Editing a nanobody against a hemerythrin-like protein

The target is a hemerythrin-like metal-binding protein from Desulfovibrionaceae.

Target sequence: MHQIEWHDSHSVGVPSIDEQHKRLVALTNRLFLAIMDETGETALGDVLDELADYAVYHFTHEEGLLHLHGYPDELLTEHRAEHAALTDQVHEYIERYREDPACLDLSVYVFLRDWTTEHMSRSDSKYSEFLQARAAE

Starting nanobody, numbered sequentially along the chain: QVQLVESGGGLVQPGGSLRLSCAASGFSIKDYYMYWVRQAPGKGPEWLSHMSRDGSTIKYTDSVKGRFTISRDNAKNTLYLQMNSLKPDDTAVYYCVAYNYRYGGENYWGQGTQVTVSS

Predicted structure:
């Protein structure tokens, strides 16, 4: 089971977004460590809460940059829908965890790891040249 | 009809204070993450501050920490930004943003209010 390693290929060339992506990667990797640490049931819930809050912050920042710079509405709508779907899923994991802490396992980490890496490489890459051409920070 | 309307901008001298308001209609801000964003002339947008739905998480960018305070009044359906110790670099259009991840991701923007800090 490999944790996410940040590579230059993950960069979208926008400093604020790259820093937030690195933070999301770090939080996702902390989730793996929390699941593997049997003494950390409270820590797992805390990491999920932190990840959910940070994801919402990051998604609205990213969407806001796209909106203010005039990213095409159809593409922005698709991008928002992906963000909303992940956010909804993470909150569902939090609700399940609060009801039964033993309910969550490595499948949660695998889902988040795969979503994060695929979203950065496919969906976020679509706006990279657009925002760079507009000198977005 | 959903609407966010910012107000309270204007001309102020360095060191002064302003209180921005963002009145929401057509939805309840209690269900939304709320943000303040500004855009100075010739610069990109800067995310200043946000507040989680229940108000338990409040964040500020470094450039405004200690000078600006975000707050909300759910009964008045209004978000606020108290801005103290204003500097010329704070000159910008200030936007209110509301976000809810449910229902396919709802994201609402106000039209902005101008703040000018000049002697």
């Amino acid at each position: 089971m490999h944790q996410i390693e940040w590579h230059d290929s993950h960069s979208v060339g926008v400093p604020s977004i790259d820093e937030q992506h690195k933070r999301l990667v770090a939080l996702t990797n902390r989730l793996f460590l929390a699941i593997m640490d049997e003494t950390g049931e409270t820590a797992l819930g805390d990491v999920l809460d932190e990840l959910a809050d940070y994801a919402v912050y990051h998604f609205t920042h990213e969407e806001g940059l796209l909106h203010l710079h005039g990213y095409p509405d159809e593409l922005l709508t698709e991008h928002r829908a992906e963000h909303a779907a992940l956010t909804d899923q993470v909150h569902e994991y939090i609700e399940r965890y609060r009801e039964d802490p033993a309910c969550l396992d490595l499948s949660v980490y695998v889902f988040l790891r795969d979503w994060t890496t695929e979203h950065m490489s496919r969906s976020d890459s679509k706006y990279s040249e657009f925002l760079q051409a507009r000198a977005a920070e | 009809q959903v609407q966010l309307v910012e107000s309270g901008g204007g001309l102020v001298q360095p060191g002064g204070s302003l209180r921005l308001s963002c009145a929401a209609s057509g939805f309840s801000i209690k269900d939304y993450y709320m943000y303040w964003v500004r855009q100075a002339p010739g610069k990109g947008p800067e995310w200043l501050s946000h507040m989680s739905r229940d108000g338990s998480t409040i964040k500020y960018t470094d450039s405004v920490k200690g000078r600006f305070t975000i707050s909300r009044d759910n009964a008045k359906n209004t978000l606020y930004l108290q801005m103290n110790s204003l500097k010329p670099d704070d000159t910008a259009v200030y936007y209110c943003v509301a976000y809810n991840y449910r229902y396919g991701g709802e994201n609402y923007w106000g039209q902005g209010t101008q703040v000018t800090v000049s002697s």

All structures and outcomes here come from computed predictions, not from measurements of binding.

Trial 1. Problem: The binder's Tyr33, in CDR1, rests against the target's Val56. Is the Tyr33Gln variant predicted to retain less affinity than the parent sequence (the best design so far, here the starting one)? Solution: Yes, it retains less, and the edit is dropped. The variant cannot be placed reliably on the target. A flexible, polar glutamine probably covers the greasy valine less well than a broad ring does.

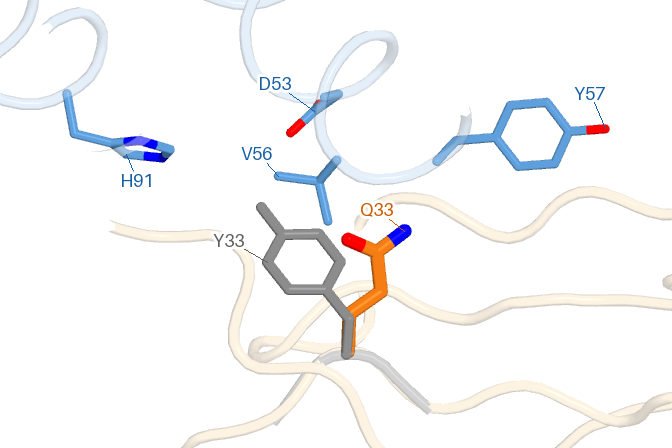
Tyr33Gln laid onto the parent's pose near target Asp53, Val56, Tyr57 and His91, with the old side chain gray, the new one orange and target residues blue. Here and below, any dashes link polar atoms that lie close in one sampled model; the discussion ignores those that don't recur across predictions.

Trial 2. Problem: The binder's Tyr99, in CDR3, lies across target Val56 and Thr60. Is predicted binding enhanced by Tyr99Gly? Solution: No, it is diminished, and the tyrosine stays. No dependable binding arrangement emerges. Glycine has no side chain, so it likely leaves this helix surface uncovered and may also loosen the loop.

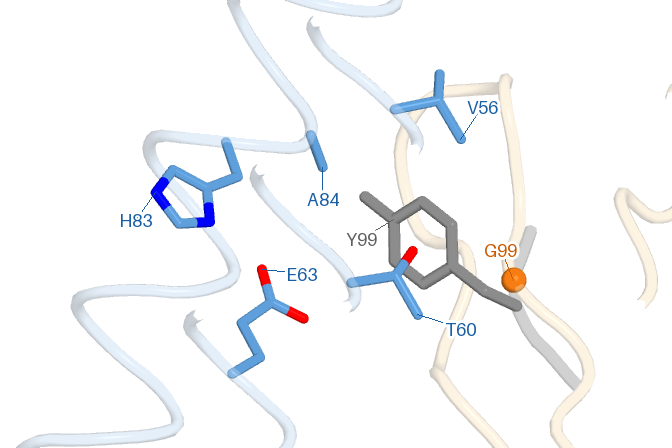
Tyr99Gly beside target Val56, Thr60, Glu63, His83 and Ala84.

Trial 3. Problem: The binder's Tyr35, in CDR1, both presses against target Thr60 and hydrogen-bonds to it. Is the binder with Tyr35Lys predicted to be weaker or stronger? Solution: Weaker, so the parent sequence stands. The variant's position is uncertain. Lysine can donate hydrogen bonds, but it lacks the flat ring and would probably bring an unpaired charge into a sheltered spot.

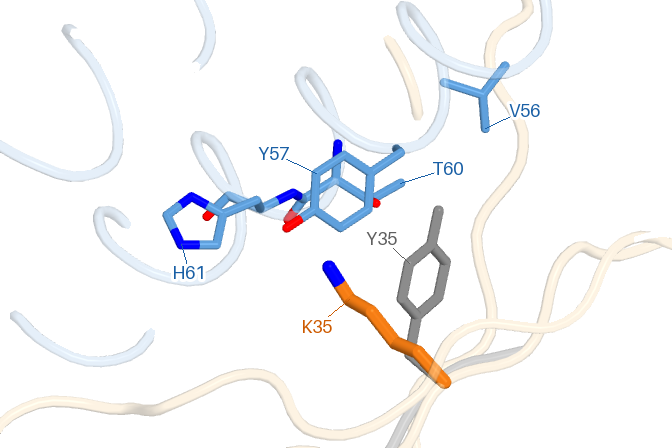
Tyr35Lys laid onto the parent's pose near target Val56, Tyr57, Thr60 and His61.

Trial 4. Problem: The binder's Tyr101, in CDR3, contacts target Thr87, Asp88 and His91. Is Tyr101Phe expected to be affinity-enhancing or affinity-reducing? Solution: It is expected to be reducing, and is set aside. The model settles on no trustworthy complex. Only a hydroxyl is removed, which suggests that a polar tip suits these polar neighbors, although the parent's contacts show no hydrogen bond from it.

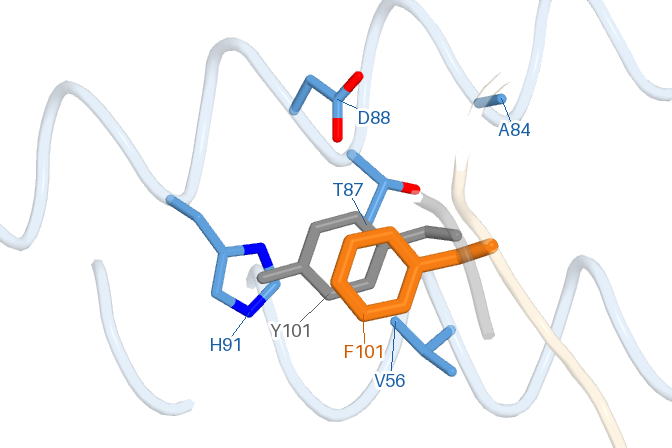
Tyr101Phe with target Val56, Ala84, Thr87, Asp88 and His91.

Trial 5. Problem: The binder's Ser52, in CDR2, has no consistent target contact, and its Gly104, in CDR3, only grazes target Arg80, Ala81 and Ala84. If Ser52Lys and Gly104Ala were made together, would predicted binding suffer? Solution: No, it would actually improve, and both edits enter the parent sequence. Lys52 lies against target Asp53 and forms a salt bridge with it, while Ala104 grazes the same residues as before. Elsewhere, binder Arg102 gains a salt bridge to target Asp88, binder Trp47 loses its packing with target Tyr57, and binder Asn107 loses its packing with target Arg80. The new charge pairs are a plausible cause, but neither edit can be credited alone.

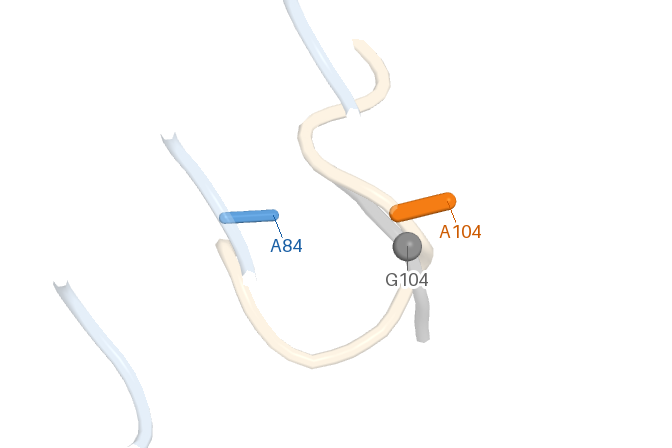
Gly104Ala next to target Ala84.

Trial 6. Problem: In the new parent sequence, binder Tyr99 still covers target Val56 and Thr60. Does Tyr99Asp hurt or help predicted binding? Solution: It hurts greatly and is discarded. The variant finds no reliable seat on the target. Like glycine, aspartate probably leaves the patch bare, and its negative charge may be unwelcome near target Glu63.

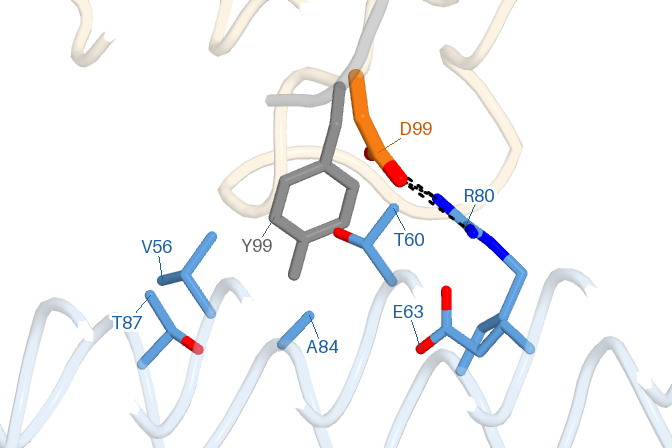
Tyr99Asp among target Val56, Thr60, Glu63, Arg80, Ala84 and Thr87.

Trial 7. Problem: Binder Tyr101 now touches target Ala84 as well as Thr87, Asp88 and His91. Is the Tyr101Ser variant predicted to retain less affinity than the parent sequence? Solution: Yes, far less, so Tyr101 remains. Where the variant would sit is unclear. Serine has a hydroxyl but no ring, the reverse of phenylalanine, so the site seems to need both the ring's surface and the polar group at its far end.

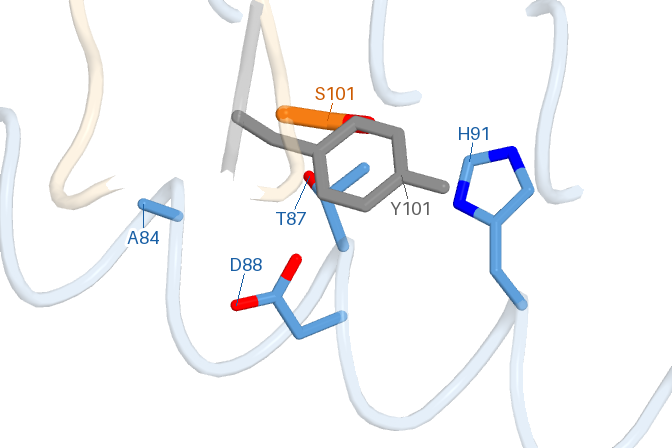
Tyr101Ser facing target Ala84, Thr87, Asp88 and His91.

Trial 8. Problem: Binder Tyr33 leans on target Val56 and, in this parent sequence, also hydrogen-bonds to target His91. Is predicted binding enhanced by Tyr33His? Solution: No, it is sharply diminished, and the edit is not kept. No convincing complex results. Histidine is aromatic, but it is shorter and more polar than tyrosine. Like glutamine, it probably covers the valine poorly, and it may not reach His91.

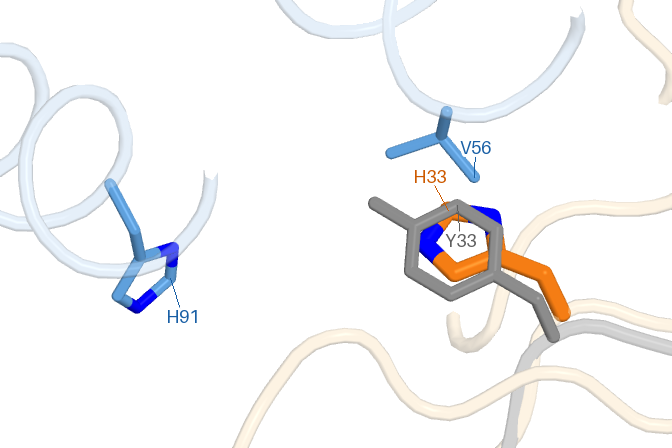
Tyr33His near target Val56 and His91.

Trial 9. Problem: Binder Lys52 touches and forms a salt bridge with target Asp53, while binder Tyr99 covers target Val56 and Thr60. Is the binder with Lys52Ser and Tyr99Asp predicted to be weaker or stronger? Solution: Much weaker, and neither edit is adopted. Its placement is unreliable. Serine cannot make the salt bridge, but Tyr99Asp causes a large loss by itself, so this trial says little about the worth of Lys52.

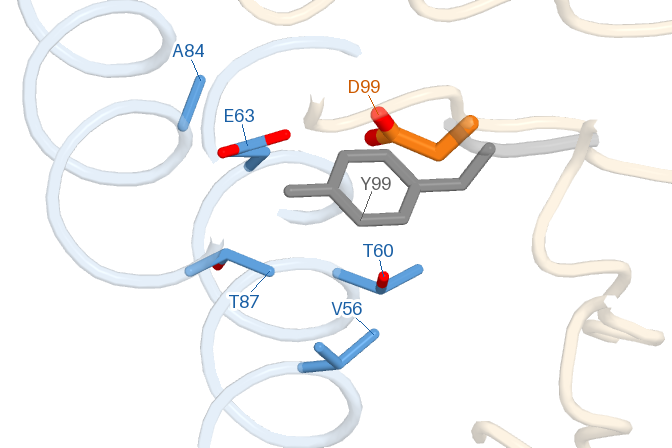
Tyr99Asp, one of the two edits, with target Val56, Thr60, Glu63, Ala84 and Thr87.

Trial 10. Problem: Binder Tyr101 spans target Ala84, Thr87, Asp88 and His91. In the parent sequence carrying Lys52 and Ala104, is Tyr101Phe expected to be affinity-enhancing or affinity-reducing? Solution: It is expected to be strongly reducing, and the tyrosine is retained. Again the complex is poorly defined. Seeing a loss in two backgrounds supports the inference that the hydroxyl matters beside Asp88 and His91.

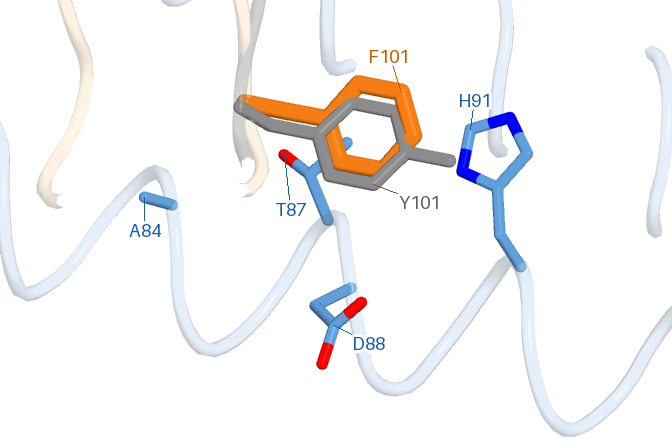
Tyr101Phe alongside target Ala84, Thr87, Asp88 and His91.

Trial 11. Problem: Binder Tyr33 and Tyr99 both contact target Val56, with the first also bonding to His91 and the second touching Thr60. If Tyr33Ala and Tyr99Leu were made together, would predicted binding suffer? Solution: Yes, severely, and both are dropped. The model cannot position this variant with any certainty. Removing both rings probably strips much of the cover from Val56. The edits arrive together, so whether leucine alone could serve at position 99 remains open.

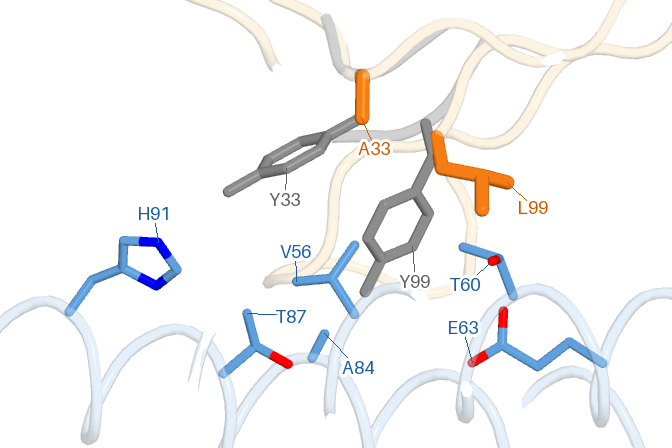
Tyr33Ala and Tyr99Leu laid onto the parent's pose near target Val56, Thr60, Glu63, Ala84, Thr87 and His91.

Trial 12. Problem: The binder's Asn107, in CDR3, hydrogen-bonds to target Glu63. Does Asn107Gln hurt or help predicted binding? Solution: It hurts, and the parent sequence is unchanged. The variant has no well-supported position on the target. Glutamine offers the same amide on a chain one carbon longer, so the likely problem is reach: the group may overshoot its partner or crowd its neighbors.

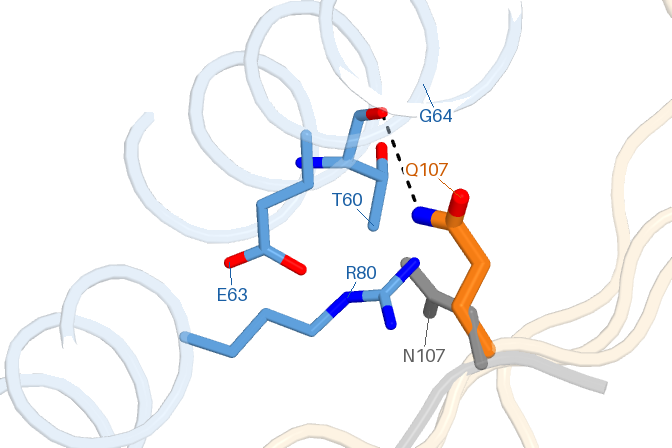
Asn107Gln near target Thr60, Glu63, Gly64 and Arg80.

Trial 13. Problem: The binder's Gly105, in CDR3, brushes target Glu63, Arg80 and Ala84. Is the Gly105Tyr variant predicted to retain less affinity than the parent sequence? Solution: Yes, much less, so glycine stays. No credible arrangement is found. Light contact need not mean spare room: the ring may collide with the target helix, or the loop may need a backbone shape that favors glycine.

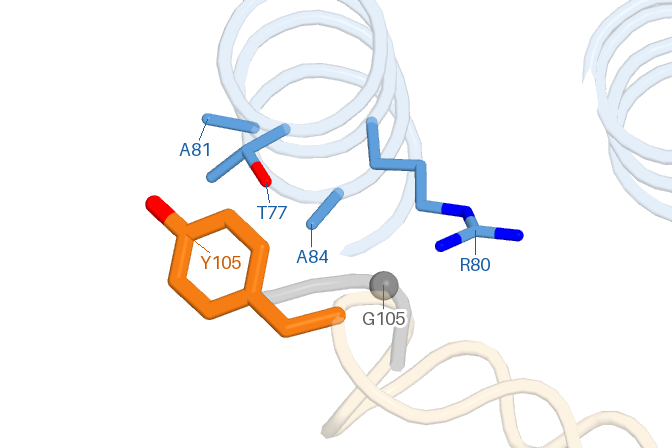
Gly105Tyr beside target Thr77, Arg80, Ala81 and Ala84.

Trial 14. Problem: The binder's His50, in CDR2, sits against target Tyr57. Is predicted binding enhanced by His50Ile? Solution: Yes, it is enhanced, and Ile50 joins the parent sequence. The isoleucine itself only skims target Val56. However, binder Trp47 regains its packing with target Tyr57, and binder Asn107 with target Arg80, while binder Lys52 loses its packing with target Asp53. The direct contact hardly explains the gain. A nonpolar side chain here may let its neighbors settle more closely.

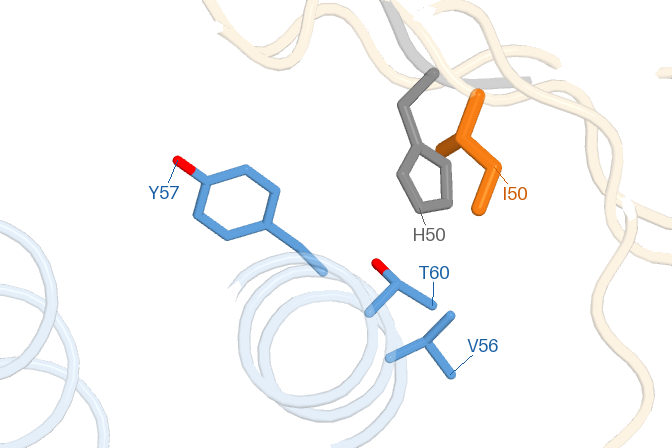
His50Ile with target Val56, Tyr57 and Thr60.

Trial 15. Problem: The binder's Thr57, in CDR2, makes no lasting contact with the target. Is the binder with Thr57Tyr predicted to be weaker or stronger? Solution: Much stronger, and the edit is carried forward. The new ring nestles against target Asp53 and the target's own Tyr57. Binder Val37, Pro45 and Ile50 gain contacts with target Leu68, His69 and Thr60, respectively. Binder Tyr33 loses its hydrogen bond to target His91, and binder Trp47 its packing with target Thr60 and Gly64. The ring probably reaches surface that threonine is too short to cover, and the scattered changes suggest a small shift of the whole binder.

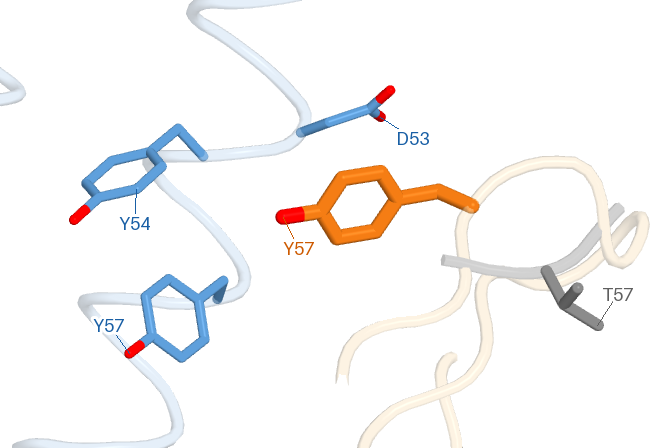
Thr57Tyr near target Asp53, Tyr54 and Tyr57.

Trial 16. Problem: Binder Tyr57 contacts target Asp53 and Tyr57, and binder Lys59, also in CDR2, lies along that same target tyrosine. Are Tyr57Arg and Lys59Leu together expected to be affinity-enhancing or affinity-reducing? Solution: They are expected to be strongly reducing, and neither is kept. Binder Arg57 touches target Asp53 and forms a salt bridge with it but no longer meets target Tyr57, which binder Leu59 still contacts. Binder Trp47 regains packing with target Thr60, while binder Asn107 loses a hydrogen bond to target Arg80. Another charge pair may be a poor trade for contact between rings, though the two edits cannot be separated.

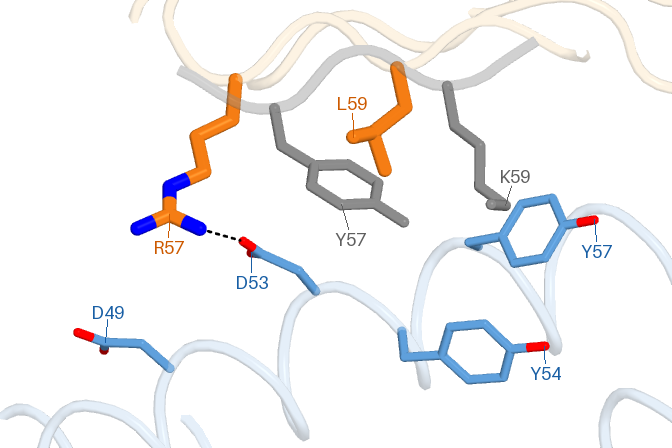
Tyr57Arg and Lys59Leu with target Asp49, Asp53, Tyr54 and Tyr57.

The best design is that of trial 15, carrying His50Ile, Ser52Lys, Thr57Tyr and Gly104Ala. It is predicted to bind far better than the starting nanobody, with a confidently modelled interface.

Final sequence: QVQLVESGGGLVQPGGSLRLSCAASGFSIKDYYMYWVRQAPGKGPEWLSIMKRDGSYIKYTDSVKGRFTISRDNAKNTLYLQMNSLKPDDTAVYYCVAYNYRYAGENYWGQGTQVTVSS

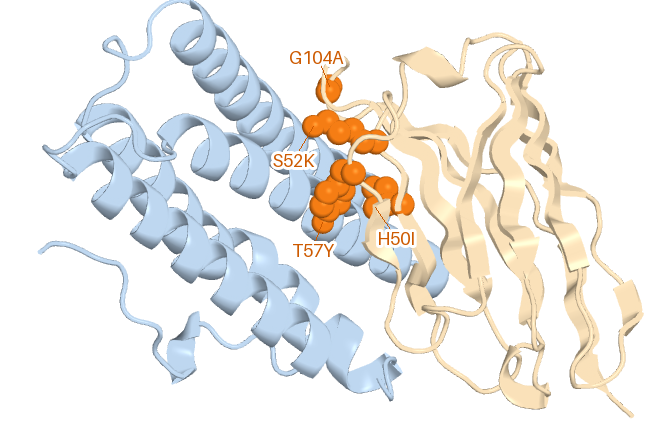
The whole final complex, with the target pale blue, the binder pale orange and the side chains that differ from the start as orange spheres.

For this helical target surface, the predictions favor a binder rich in tyrosine. Binder Tyr33, Tyr35 and Tyr99 cover target Val56 and Thr60, and binder Tyr101, with both ring and hydroxyl, suits target Ala84, Thr87, Asp88 and His91. In CDR2 they favor a tyrosine at position 57 against target Asp53 and Tyr57, and a nonpolar isoleucine at position 50. In CDR3 they favor glycine at 105 and the short amide of Asn107, which ends up hydrogen-bonded to target Arg80.

The modelled interface also has salt bridges from binder Lys52 and Arg102 to target Asp53 and Asp88. Binder framework residues Val37, Pro45, Tyr95 and Trp109 surround target Leu68, and binder Trp47 meets target Tyr57, Thr60 and His61. None of these binder positions is tested on its own.

The predictions argue against smaller or charged replacements for the interface tyrosines, removing the hydroxyl at 101, lengthening the side chain at 107 and adding bulk at 105. They favor keeping the existing rings and extending contact from CDR2.